An antibody Fv against a DUF1918 domain-containing protein

The starting design was an antibody Fv that rested on its target, a DUF1918 domain-containing protein, through its three heavy-chain binding loops. All structures here were computer models, and every effect on binding was predicted from them rather than measured.

Target sequence: MEAVELKQTIQLAVGDTLVSATGSVYEITKLARVGRGIRVHYVTEAGHAGRFTAAPDAVTRVRRSGSLQAA

Starting design: VH: QVQLQQSGPRLVRPSQTLSLTCAISGDSISLLFAAWSWIRQSPSRGLEWLGRTYYSSRWYNDYAVSVKSRITVNPDTSRNQFTLQLNSVTPEDTALYYCARVELEFPSMDPTPVDYWGQGTLVTVSS VL: QSALTQPASVSGSPGQSITISCTGTSSDIGSHNYVNWYQQHPDKAPKVLLYEVSKRPSGVSSRFSGSKSGNTASLTISGLQAEDQADYHCSSYASDGSLVFGGGTKLTVL

Computed backbone of the complex, before any changes:
């Protein structure tokens, strides 16, 4: 499948694409510090907006940006 | 490729603690919303979920009511593994034990099916 | 003592269709679509066959289909083949979020 890299939540940036275990993709639209956590805002491919809060050192799957842009 | 490799003793005496370890390769135990689970299988009870640990804002644990007073599931982030401790075992705890992964699909937090299973460890509880 | 009820065994001949039932309650199967099916060959761990009642993971044959009505989910295997001989388990989630399984069904291909 798609090339991914592992990033901690604190390493995420707006425009990063998260990839779930089932292959769903979520583009990060906003990041905010909330207490000891990071609130991650995203949009799905279908256009649904959402958010979650995670610890800074939690691990996420992120699509490698070069693989998408090279197309 | 994600792989779950189990280890631990296969024979445990009644009243003692059953301890098993599940080592994770190809993924991080700190993966957001991954639930690291223990499931056992016996001829009389079939498949039986025991409990899980998962990381989001912190580490969370959930345990089946039937074992809640005796079970602990602990992550070990430095070794990328998690453990099962089941106290005060009886012969009814004799079973094939699996570690497993279930990812919680965000944003709904809907559980996914159990997508990765360890190889299984047959634990016999007898004198 | 399983939370979900499955027949203990079913049998069929090559090429036939068979259906395995999984009956729960209004608080699990009856309330949502988190119903999964697993296939288990001897001495192997279970493998996901269907999820969310009827969805097939990549690599699972279209001969496997699923449905539910009320508190009962069904797995149908069409065009039965010898390698389909295995144990089949259903699962769902109870109202408290715990994972529950059926007692399992042994399929024999005659």
């Amino acid at each position: 499948m798609e090339a991914v890299e592992l990033k901690q939540t604190i390493q995420l940036a707006v425009g990063d694409t998260l990839v779930s275990a089932t292959g769903s993709v979520y583009e990060i639209t906003k990041l905010a510090r909330v207490g000891r956590g990071i609130r991650v805002h995203y949009v799905t491919e279908a256009g649904h907006a959402g958010r979650f809060t995670a610890a800074p050192d939690a691990v996420t799957r992120v699509r490698r940006s070069g693989s998408l842009q090279a197309a | 490729q994600v792989q779950l490799q189990q280890s631990g003793p296969r024979l445990v005496r009644p009243s003692q603690t059953l301890s098993l370890t599940c080592a994770i390769s190809g993924d991080s135990i700190s993966l957001l919303f991954a639930a690291w689970s223990w499931i056992r299988q016996s001829p009389s009870r079939g498949l039986e979920w025991l409990g899980r640990t998962y990381y989001s804002s912190r580490w969370y644990n959930d345990y089946a009511v039937s074992v809640k007073s005796r079970i602990t599931v602990n992550p070990d982030t430095s070794r990328n593994q998690f453990t099962l401790q089941l106290n005060s075992v009886t012969p009814e705890d004799t079973a094939l034990y699996y570690c497993a992964r279930v990812e919680l699909e965000f944003p709904s937090m809907d559980p996914t099916p159990v997508d990765y299973w360890g190889q299984g460890t047959l634990v016999t509880v007898s004198s | 003592q399983s939370a979900l009820t499955q027949p203990a065994s079913v049998s069929g001949s090559p090429g036939q269709s068979i259906t395995i039932s999984c009956t729960g309650t209004s608080s699990d199967i009856g309330s949502h679509n988190y119903v999964n099916w697993y296939q288990q060959h001897p001495d192997k761990a279970p493998k996901v066959l269907l999820y969310e009642v009827s969805k097939r993971p990549s690599g699972v044959s279209s001969r496997f289909s699923g449905s539910k009505s009320g508190n009962t989910a069904s797995l149908t295997i069409s065009g039965l083949q010898a390698e389909d001989q295995a144990d089949y388990h259903c699962s769902s989630y109870a109202s408290d979020g715990s994972l529950v399984f059926g007692g399992g069904t042994k399929l024999t291909v005659l």

Residues are numbered sequentially along each chain, not by an antibody scheme. In the first loop, CDR-H1, heavy-chain Ser30 and Leu32 made backbone hydrogen bonds with target Val59, while Leu32 and Phe33 lay against target Phe52. In CDR-H2, heavy-chain Tyr55 and Ser56 met the target loop around Ala55. CDR-H3 reached target Ala21, Tyr26 and Tyr42, and heavy-chain Asp27 and Glu103 formed salt bridges with target Arg61. Each step mutated the running best, initially this design.

The first step combined heavy-chain Leu32Glu and Glu105Gly. Leu32 had nestled against target Phe52, Ala54 and Thr60, and Glu105 had hydrogen-bonded to target Thr22, Ser24 and Tyr26. Set against the running best, the variant was predicted to bind far worse. It could not be placed reliably on the target. A charge in a largely nonpolar site, lost hydrogen bonds, or both could have been responsible.

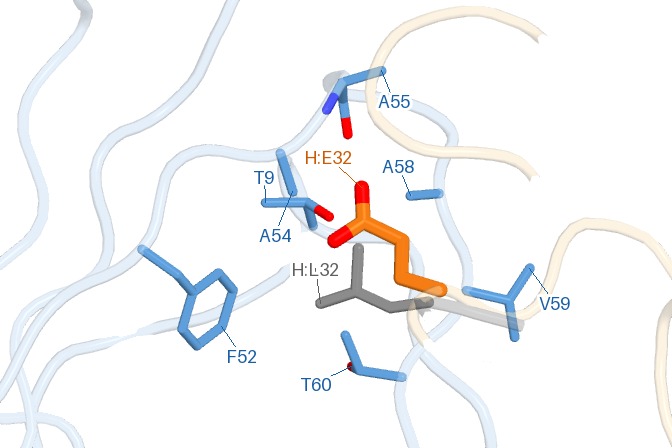
Heavy-chain Leu32Glu overlaid on the earlier pose, with the old side chain gray, the new one orange, and target residues including Phe52, Ala54 and Thr60 blue. Throughout, dashed lines are the polar contacts of just the one model drawn; only those that persist from model to model count as bonds in the text.

Next came heavy-chain Tyr55Phe and Phe106Leu. Tyr55 had lain across target Ala55, Asp57 and Ala58, hydrogen-bonding to Asp57, and Phe106 had touched target Tyr26 and Phe52. Predicted affinity showed no real departure from the running best, and neither mutation was kept. Phe55 preserved the packing without the hydrogen bond, while Leu106 met target Tyr26, Tyr42 and Phe52. Hydrophobic contact apparently sufficed here, although opposing effects could have cancelled.

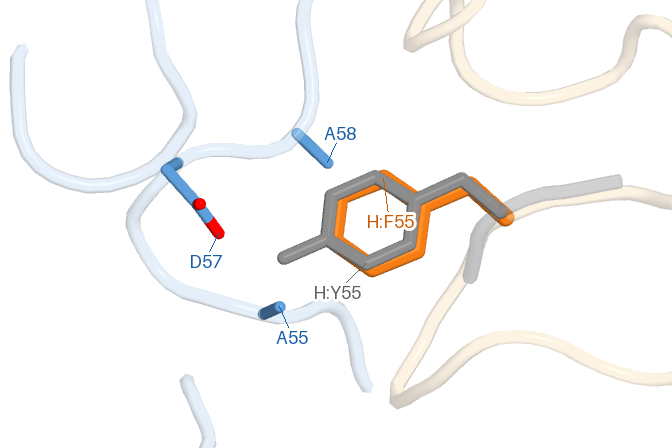
Heavy-chain Tyr55Phe beside target Ala55, Asp57 and Ala58.

Light-chain Ser31Gly altered a CDR-L1 residue that had no lasting contact with the target. It was predicted to be neutral for binding and was not retained. Glycine made no lasting contact either, which probably explained the indifference.

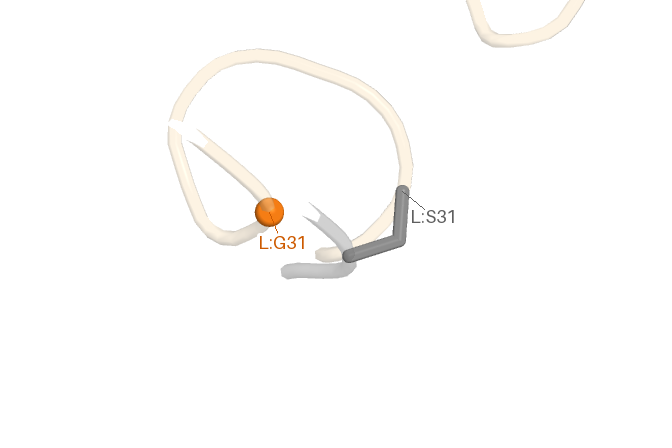
Light-chain Ser31Gly, with no target residue near enough to draw.

Heavy-chain Tyr55Trp and Phe106Met replaced the rings that lay against target Asp57 and Tyr26, respectively. The pair appeared to leave computed affinity far lower. No dependable bound arrangement emerged. The larger indole may have fitted poorly against the target loop, but the flexible methionine could also have contributed.

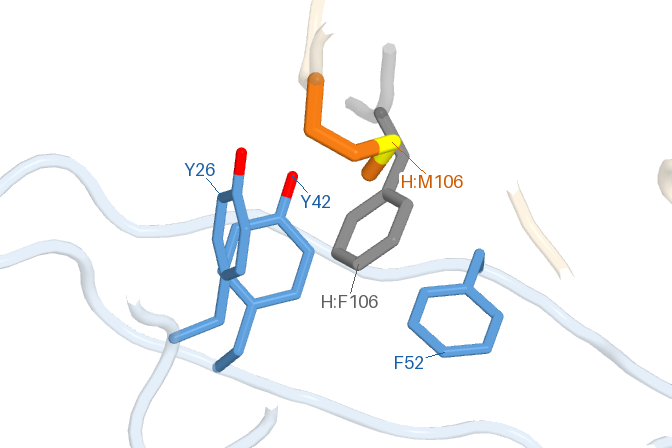
Heavy-chain Phe106Met among target Tyr26, Tyr42 and Phe52.

Heavy-chain Leu32Glu was then made alone, replacing the leucine that touched target Phe52, Ala54 and Thr60. Compared with the running best, its modelled binding was far inferior. The complex again had no well-defined geometry, so this mutation was sufficient without Glu105Gly. A carboxylate there would presumably have shed water without gaining a compensating partner.

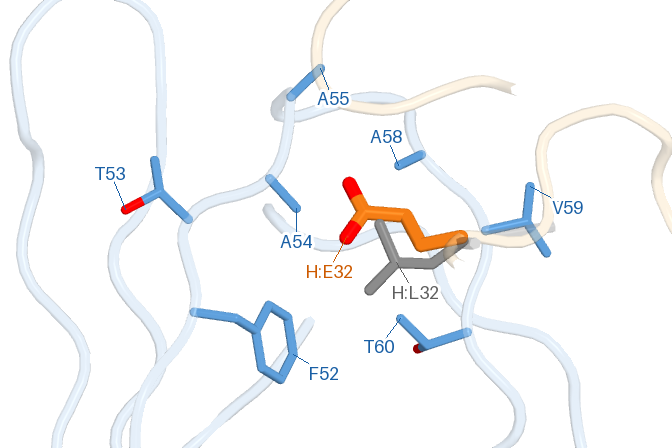
Heavy-chain Leu32Glu laid onto the earlier pose, near target Phe52, Ala54 and Val59.

Heavy-chain Leu32Gln changed the same leucine, alongside Pro107Ile at a proline that had rested on target Tyr42. The prediction was a steep decline from the running best. This variant also lacked a credible placement, suggesting that even uncharged polarity suited position 32 poorly, though the isoleucine's share was unknown.

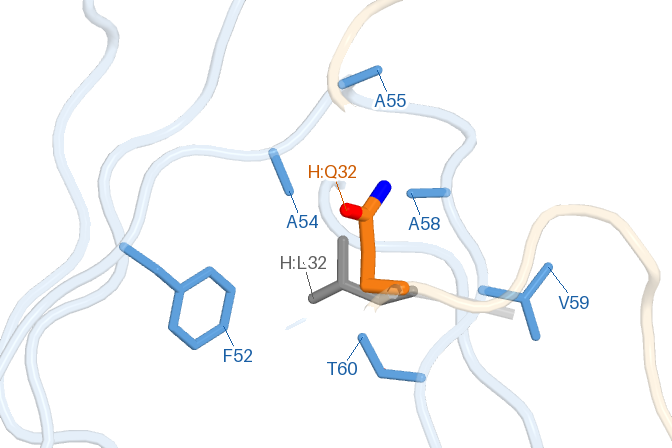
Heavy-chain Leu32Gln laid onto the earlier pose, near target Phe52, Ala54 and Thr60.

Heavy-chain Ser30Thr and Ser56Leu altered residues whose backbones had bonded to target Val59 and Ala55, respectively. Together they were predicted to benefit binding, and the variant became the running best. Both backbone bonds survived, while heavy-chain Pro107 lost its packing against target Tyr42. The contacts did not explain the gain, although leucine may have suited the nonpolar surface near target Phe52 and Ala54.

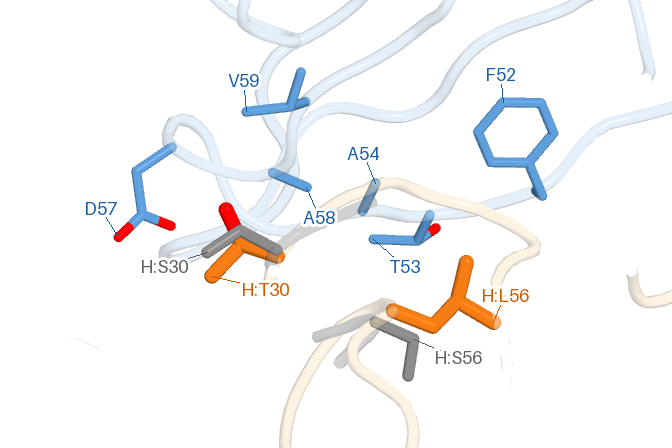
Heavy-chain Ser56Leu and Ser30Thr with target residues including Phe52, Ala54 and Val59.

The following step made heavy-chain Leu56Arg and Glu103Asp. Leu56 had held the backbone bond to target Ala55, while Glu103 had bonded to the backbone of target Ala21 and paired with target Arg61. Expected affinity came out lower. Arg56 kept its backbone bond, but the shorter Asp103 merely leaned on Ala21, and heavy-chain Thr112 lost contact with target Thr22. Either mutation could have carried the cost.

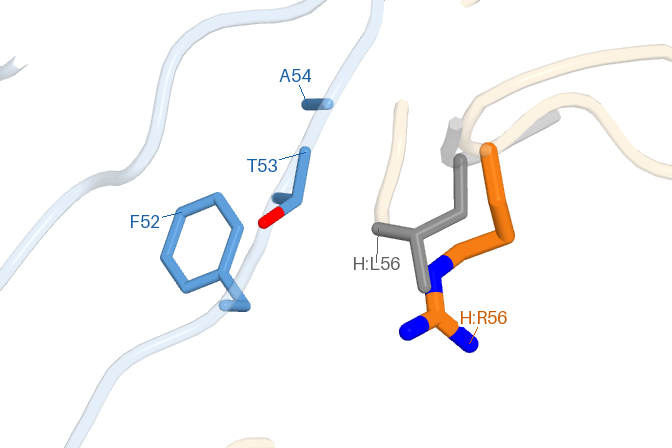
Heavy-chain Leu56Arg beside target Phe52, Thr53 and Ala54.

Heavy-chain Glu103Gln changed that same partner of target Ala21 and Arg61, together with Pro113Leu at a position without persistent target contact. Against the running best, predicted binding was superior, and both mutations were carried forward. Gln103 still lay on Ala21 but lost the hydrogen bond and salt bridge, and Leu113 grazed target Thr22. Heavy-chain Phe33 gained target Leu18 and Tyr26, while heavy-chain Phe106 released target Tyr26 and Tyr42. The salt bridge thus seemed dispensable, though neither mutation could be credited alone.

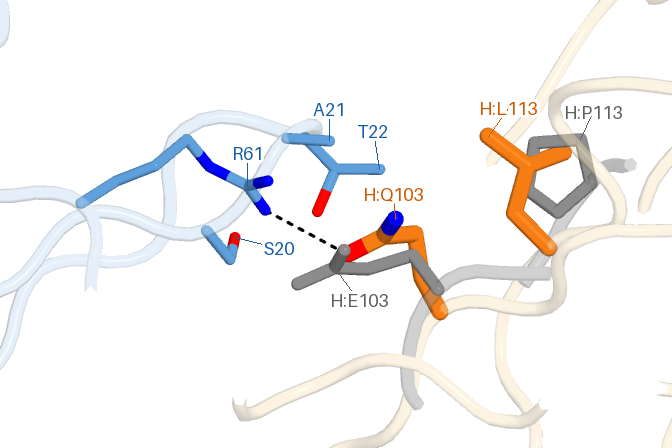
Heavy-chain Glu103Gln and Pro113Leu with target Ser20, Ala21, Thr22 and Arg61.

Heavy-chain Thr30Asn and Tyr55Gln replaced a backbone partner of target Val59 and the ring covering target Ala55, Asp57 and Ala58. Computed affinity fell far below that of the running best. Asn30 kept its backbone bond, but Gln55 only brushed the target loop, making lost ring packing the likelier cause.

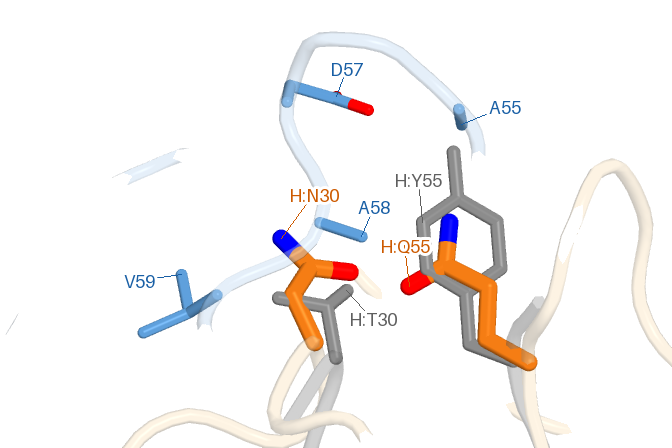
Heavy-chain Tyr55Gln and Thr30Asn with target Ala55, Asp57, Ala58 and Val59.

Heavy-chain Leu56Glu changed only the residue whose backbone bonded to target Ala55. It was predicted to be strongly detrimental to binding. The model found no convincing way to seat the antibody. Since glutamate offered the same backbone, its side chain was the probable cause, perhaps by bringing charge near nonpolar target Phe52 and Ala54.

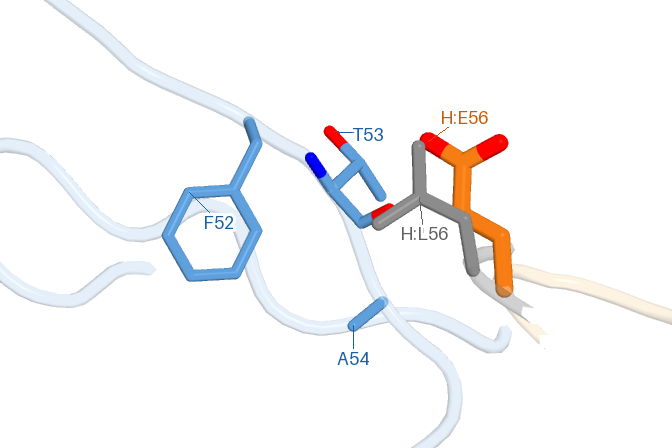
Heavy-chain Leu56Glu beside target Phe52, Thr53 and Ala54.

Heavy-chain Leu32Asp and Arg101Asp came next. Leu32 by then touched target Ala58 as well as Phe52, Ala54 and Thr60, whereas Arg101 just reached target Ala21. The pair seemed to leave modelled affinity much lower. No trustworthy complex resulted, as with glutamate at position 32, which pointed to Asp32 without clearing Asp101.

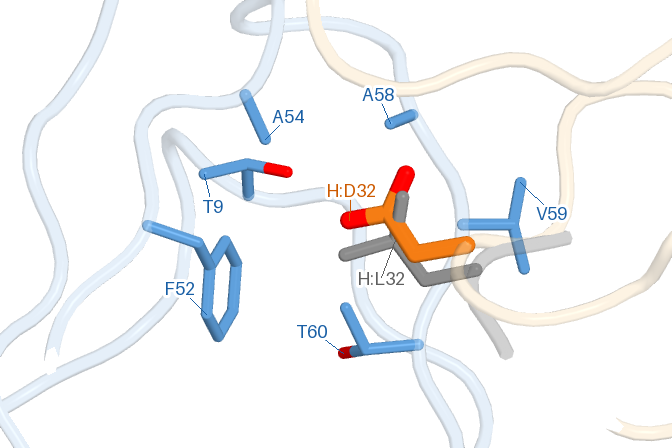
Heavy-chain Leu32Asp overlaid on the earlier pose, near target Phe52, Ala54, Ala58 and Thr60.

Heavy-chain Leu56Arg, at the backbone partner of target Ala55, was then paired with Thr112Ala, at a residue that no longer touched the target consistently. Beside the running best, the variant's predicted binding was inferior. The backbone bond persisted, but aromatic contacts shifted and heavy-chain Leu32 lost target Ala58. Arginine had now accompanied two declines, suggesting that position 56 disfavored positive charge too, although it was never tested alone.

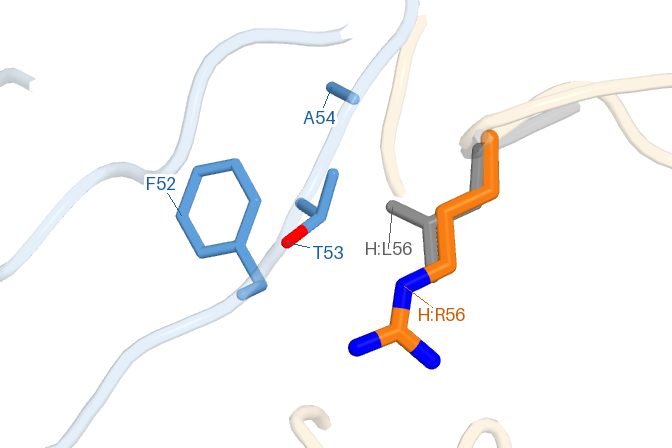
Heavy-chain Leu56Arg with target Phe52, Thr53 and Ala54.

Heavy-chain Tyr55Phe and Asp115Glu removed the hydroxyl beside target Asp57 and lengthened a side chain that had skimmed target Ala21. The computed result was a large drop in affinity. Phe55 retained target Ala55 and Ala58 but lost Asp57 altogether, while Glu115 settled against Ala21. Because Tyr55Phe had been tolerated earlier, the missing hydroxyl was at best a partial explanation, and Glu115 or the changed background may have mattered.

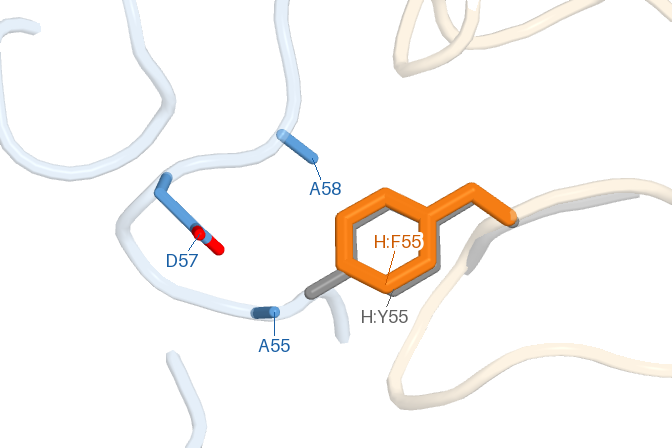
Heavy-chain Tyr55Phe with target Ala55, Asp57 and Ala58.

Heavy-chain Pro107Gly replaced a CDR-H3 proline in marginal contact with target Tyr42 and Arg51. It was predicted to be beneficial for binding and joined the running best. Glycine itself hardly touched Tyr42, but neighboring heavy-chain Phe106 regained target Tyr26 and Tyr42, and heavy-chain Phe33 traded target Leu18 and Tyr26 for Phe52. A freer backbone plausibly let Phe106 settle among the target's aromatic rings.

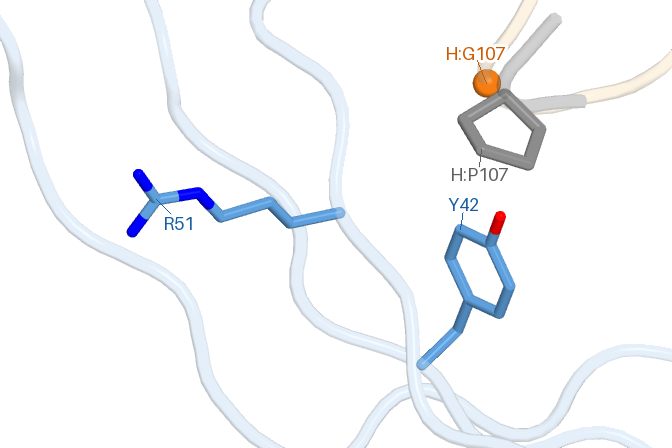
Heavy-chain Pro107Gly near target Tyr42 and Arg51.

Heavy-chain Leu32Thr and Leu56Ser exchanged the leucine lying on target Phe52, Ala54, Ala58 and Thr60 and the one bonded to target Ala55. They appeared to leave predicted affinity lower. Both backbone bonds remained, but Thr32 lost the side-chain packing. New hydrogen bonds from heavy-chain Ser56 and Ser57 to the backbone of target Thr53 seemingly could not repay the loss of hydrophobic surface.

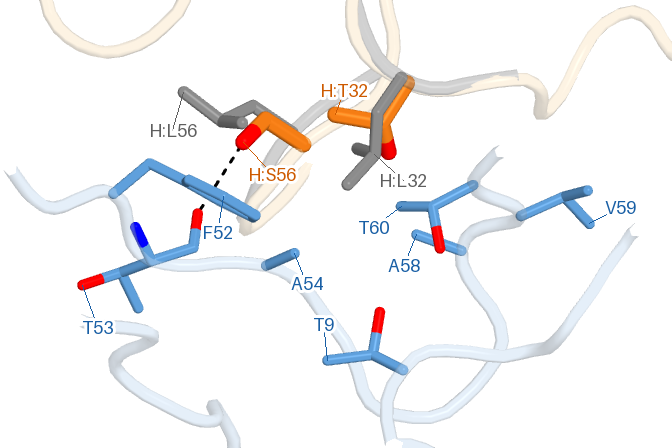
Heavy-chain Leu32Thr and Leu56Ser with target residues including Phe52, Thr53, Ala54 and Val59.

Heavy-chain Tyr55Arg replaced the ring that spanned target Ala55, Asp57 and Ala58 and hydrogen-bonded to Asp57. Set against the running best, its modelled binding was far inferior. Arginine formed a salt bridge with Asp57 but gave up the packing. An ion pair, probably exposed to water, appeared a poor substitute for a flat ring on this loop.

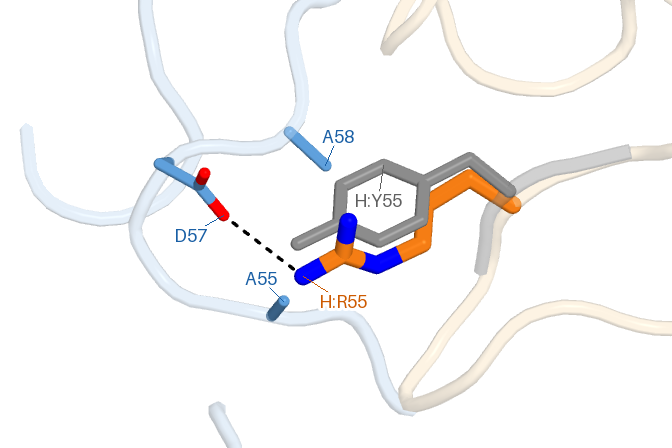
Heavy-chain Tyr55Arg beside target Ala55, Asp57 and Ala58.

The best design overall carried heavy-chain Ser30Thr, Ser56Leu, Glu103Gln, Pro107Gly and Pro113Leu. It was predicted to bind far better than the starting design, and its interface was modelled with confidence.

Final design: VH: QVQLQQSGPRLVRPSQTLSLTCAISGDSITLLFAAWSWIRQSPSRGLEWLGRTYYLSRWYNDYAVSVKSRITVNPDTSRNQFTLQLNSVTPEDTALYYCARVQLEFGSMDPTLVDYWGQGTLVTVSS VL: QSALTQPASVSGSPGQSITISCTGTSSDIGSHNYVNWYQQHPDKAPKVLLYEVSKRPSGVSSRFSGSKSGNTASLTISGLQAEDQADYHCSSYASDGSLVFGGGTKLTVL

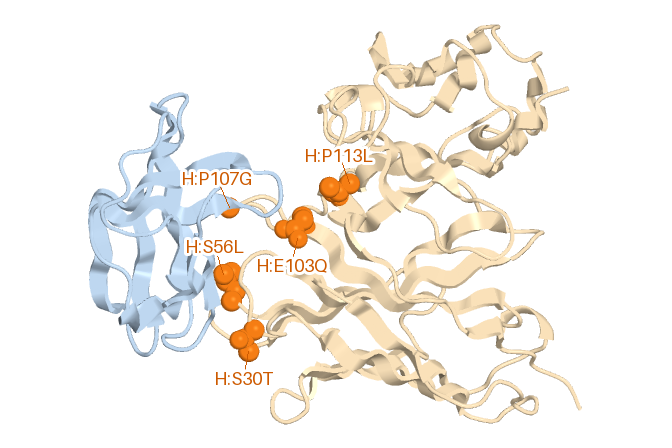
The whole final complex, with the target pale blue, the binder pale orange, and side chains that differ from the start as orange spheres.

The predictions favored hydrophobic packing built around backbone hydrogen bonds, which ran from heavy-chain positions 30 and 32 to target Val59 and from position 56 to target Ala55. Heavy-chain position 32 did best with leucine against target Phe52, Ala54, Ala58 and Thr60. Heavy-chain position 55 did best with tyrosine across target Ala55, Asp57 and Ala58, phenylalanine being tolerated in only one of two settings. Leucine was preferred at heavy-chain position 56. In CDR-H3, the favored arrangement set heavy-chain Phe106 among target Leu18, Tyr26, Tyr42 and Phe52, with a flexible glycine after it, and needed no salt bridge from position 103. The light chain contributed little beyond its Tyr51 on target Thr22.

The predictions disfavored polar or acidic residues at heavy-chain position 32, charge at 56, especially negative charge, and loss of the ring at 55, where a variant bearing tryptophan also fared badly. Where hydrophobic contact was traded for new hydrogen bonds or a salt bridge, predicted binding fell.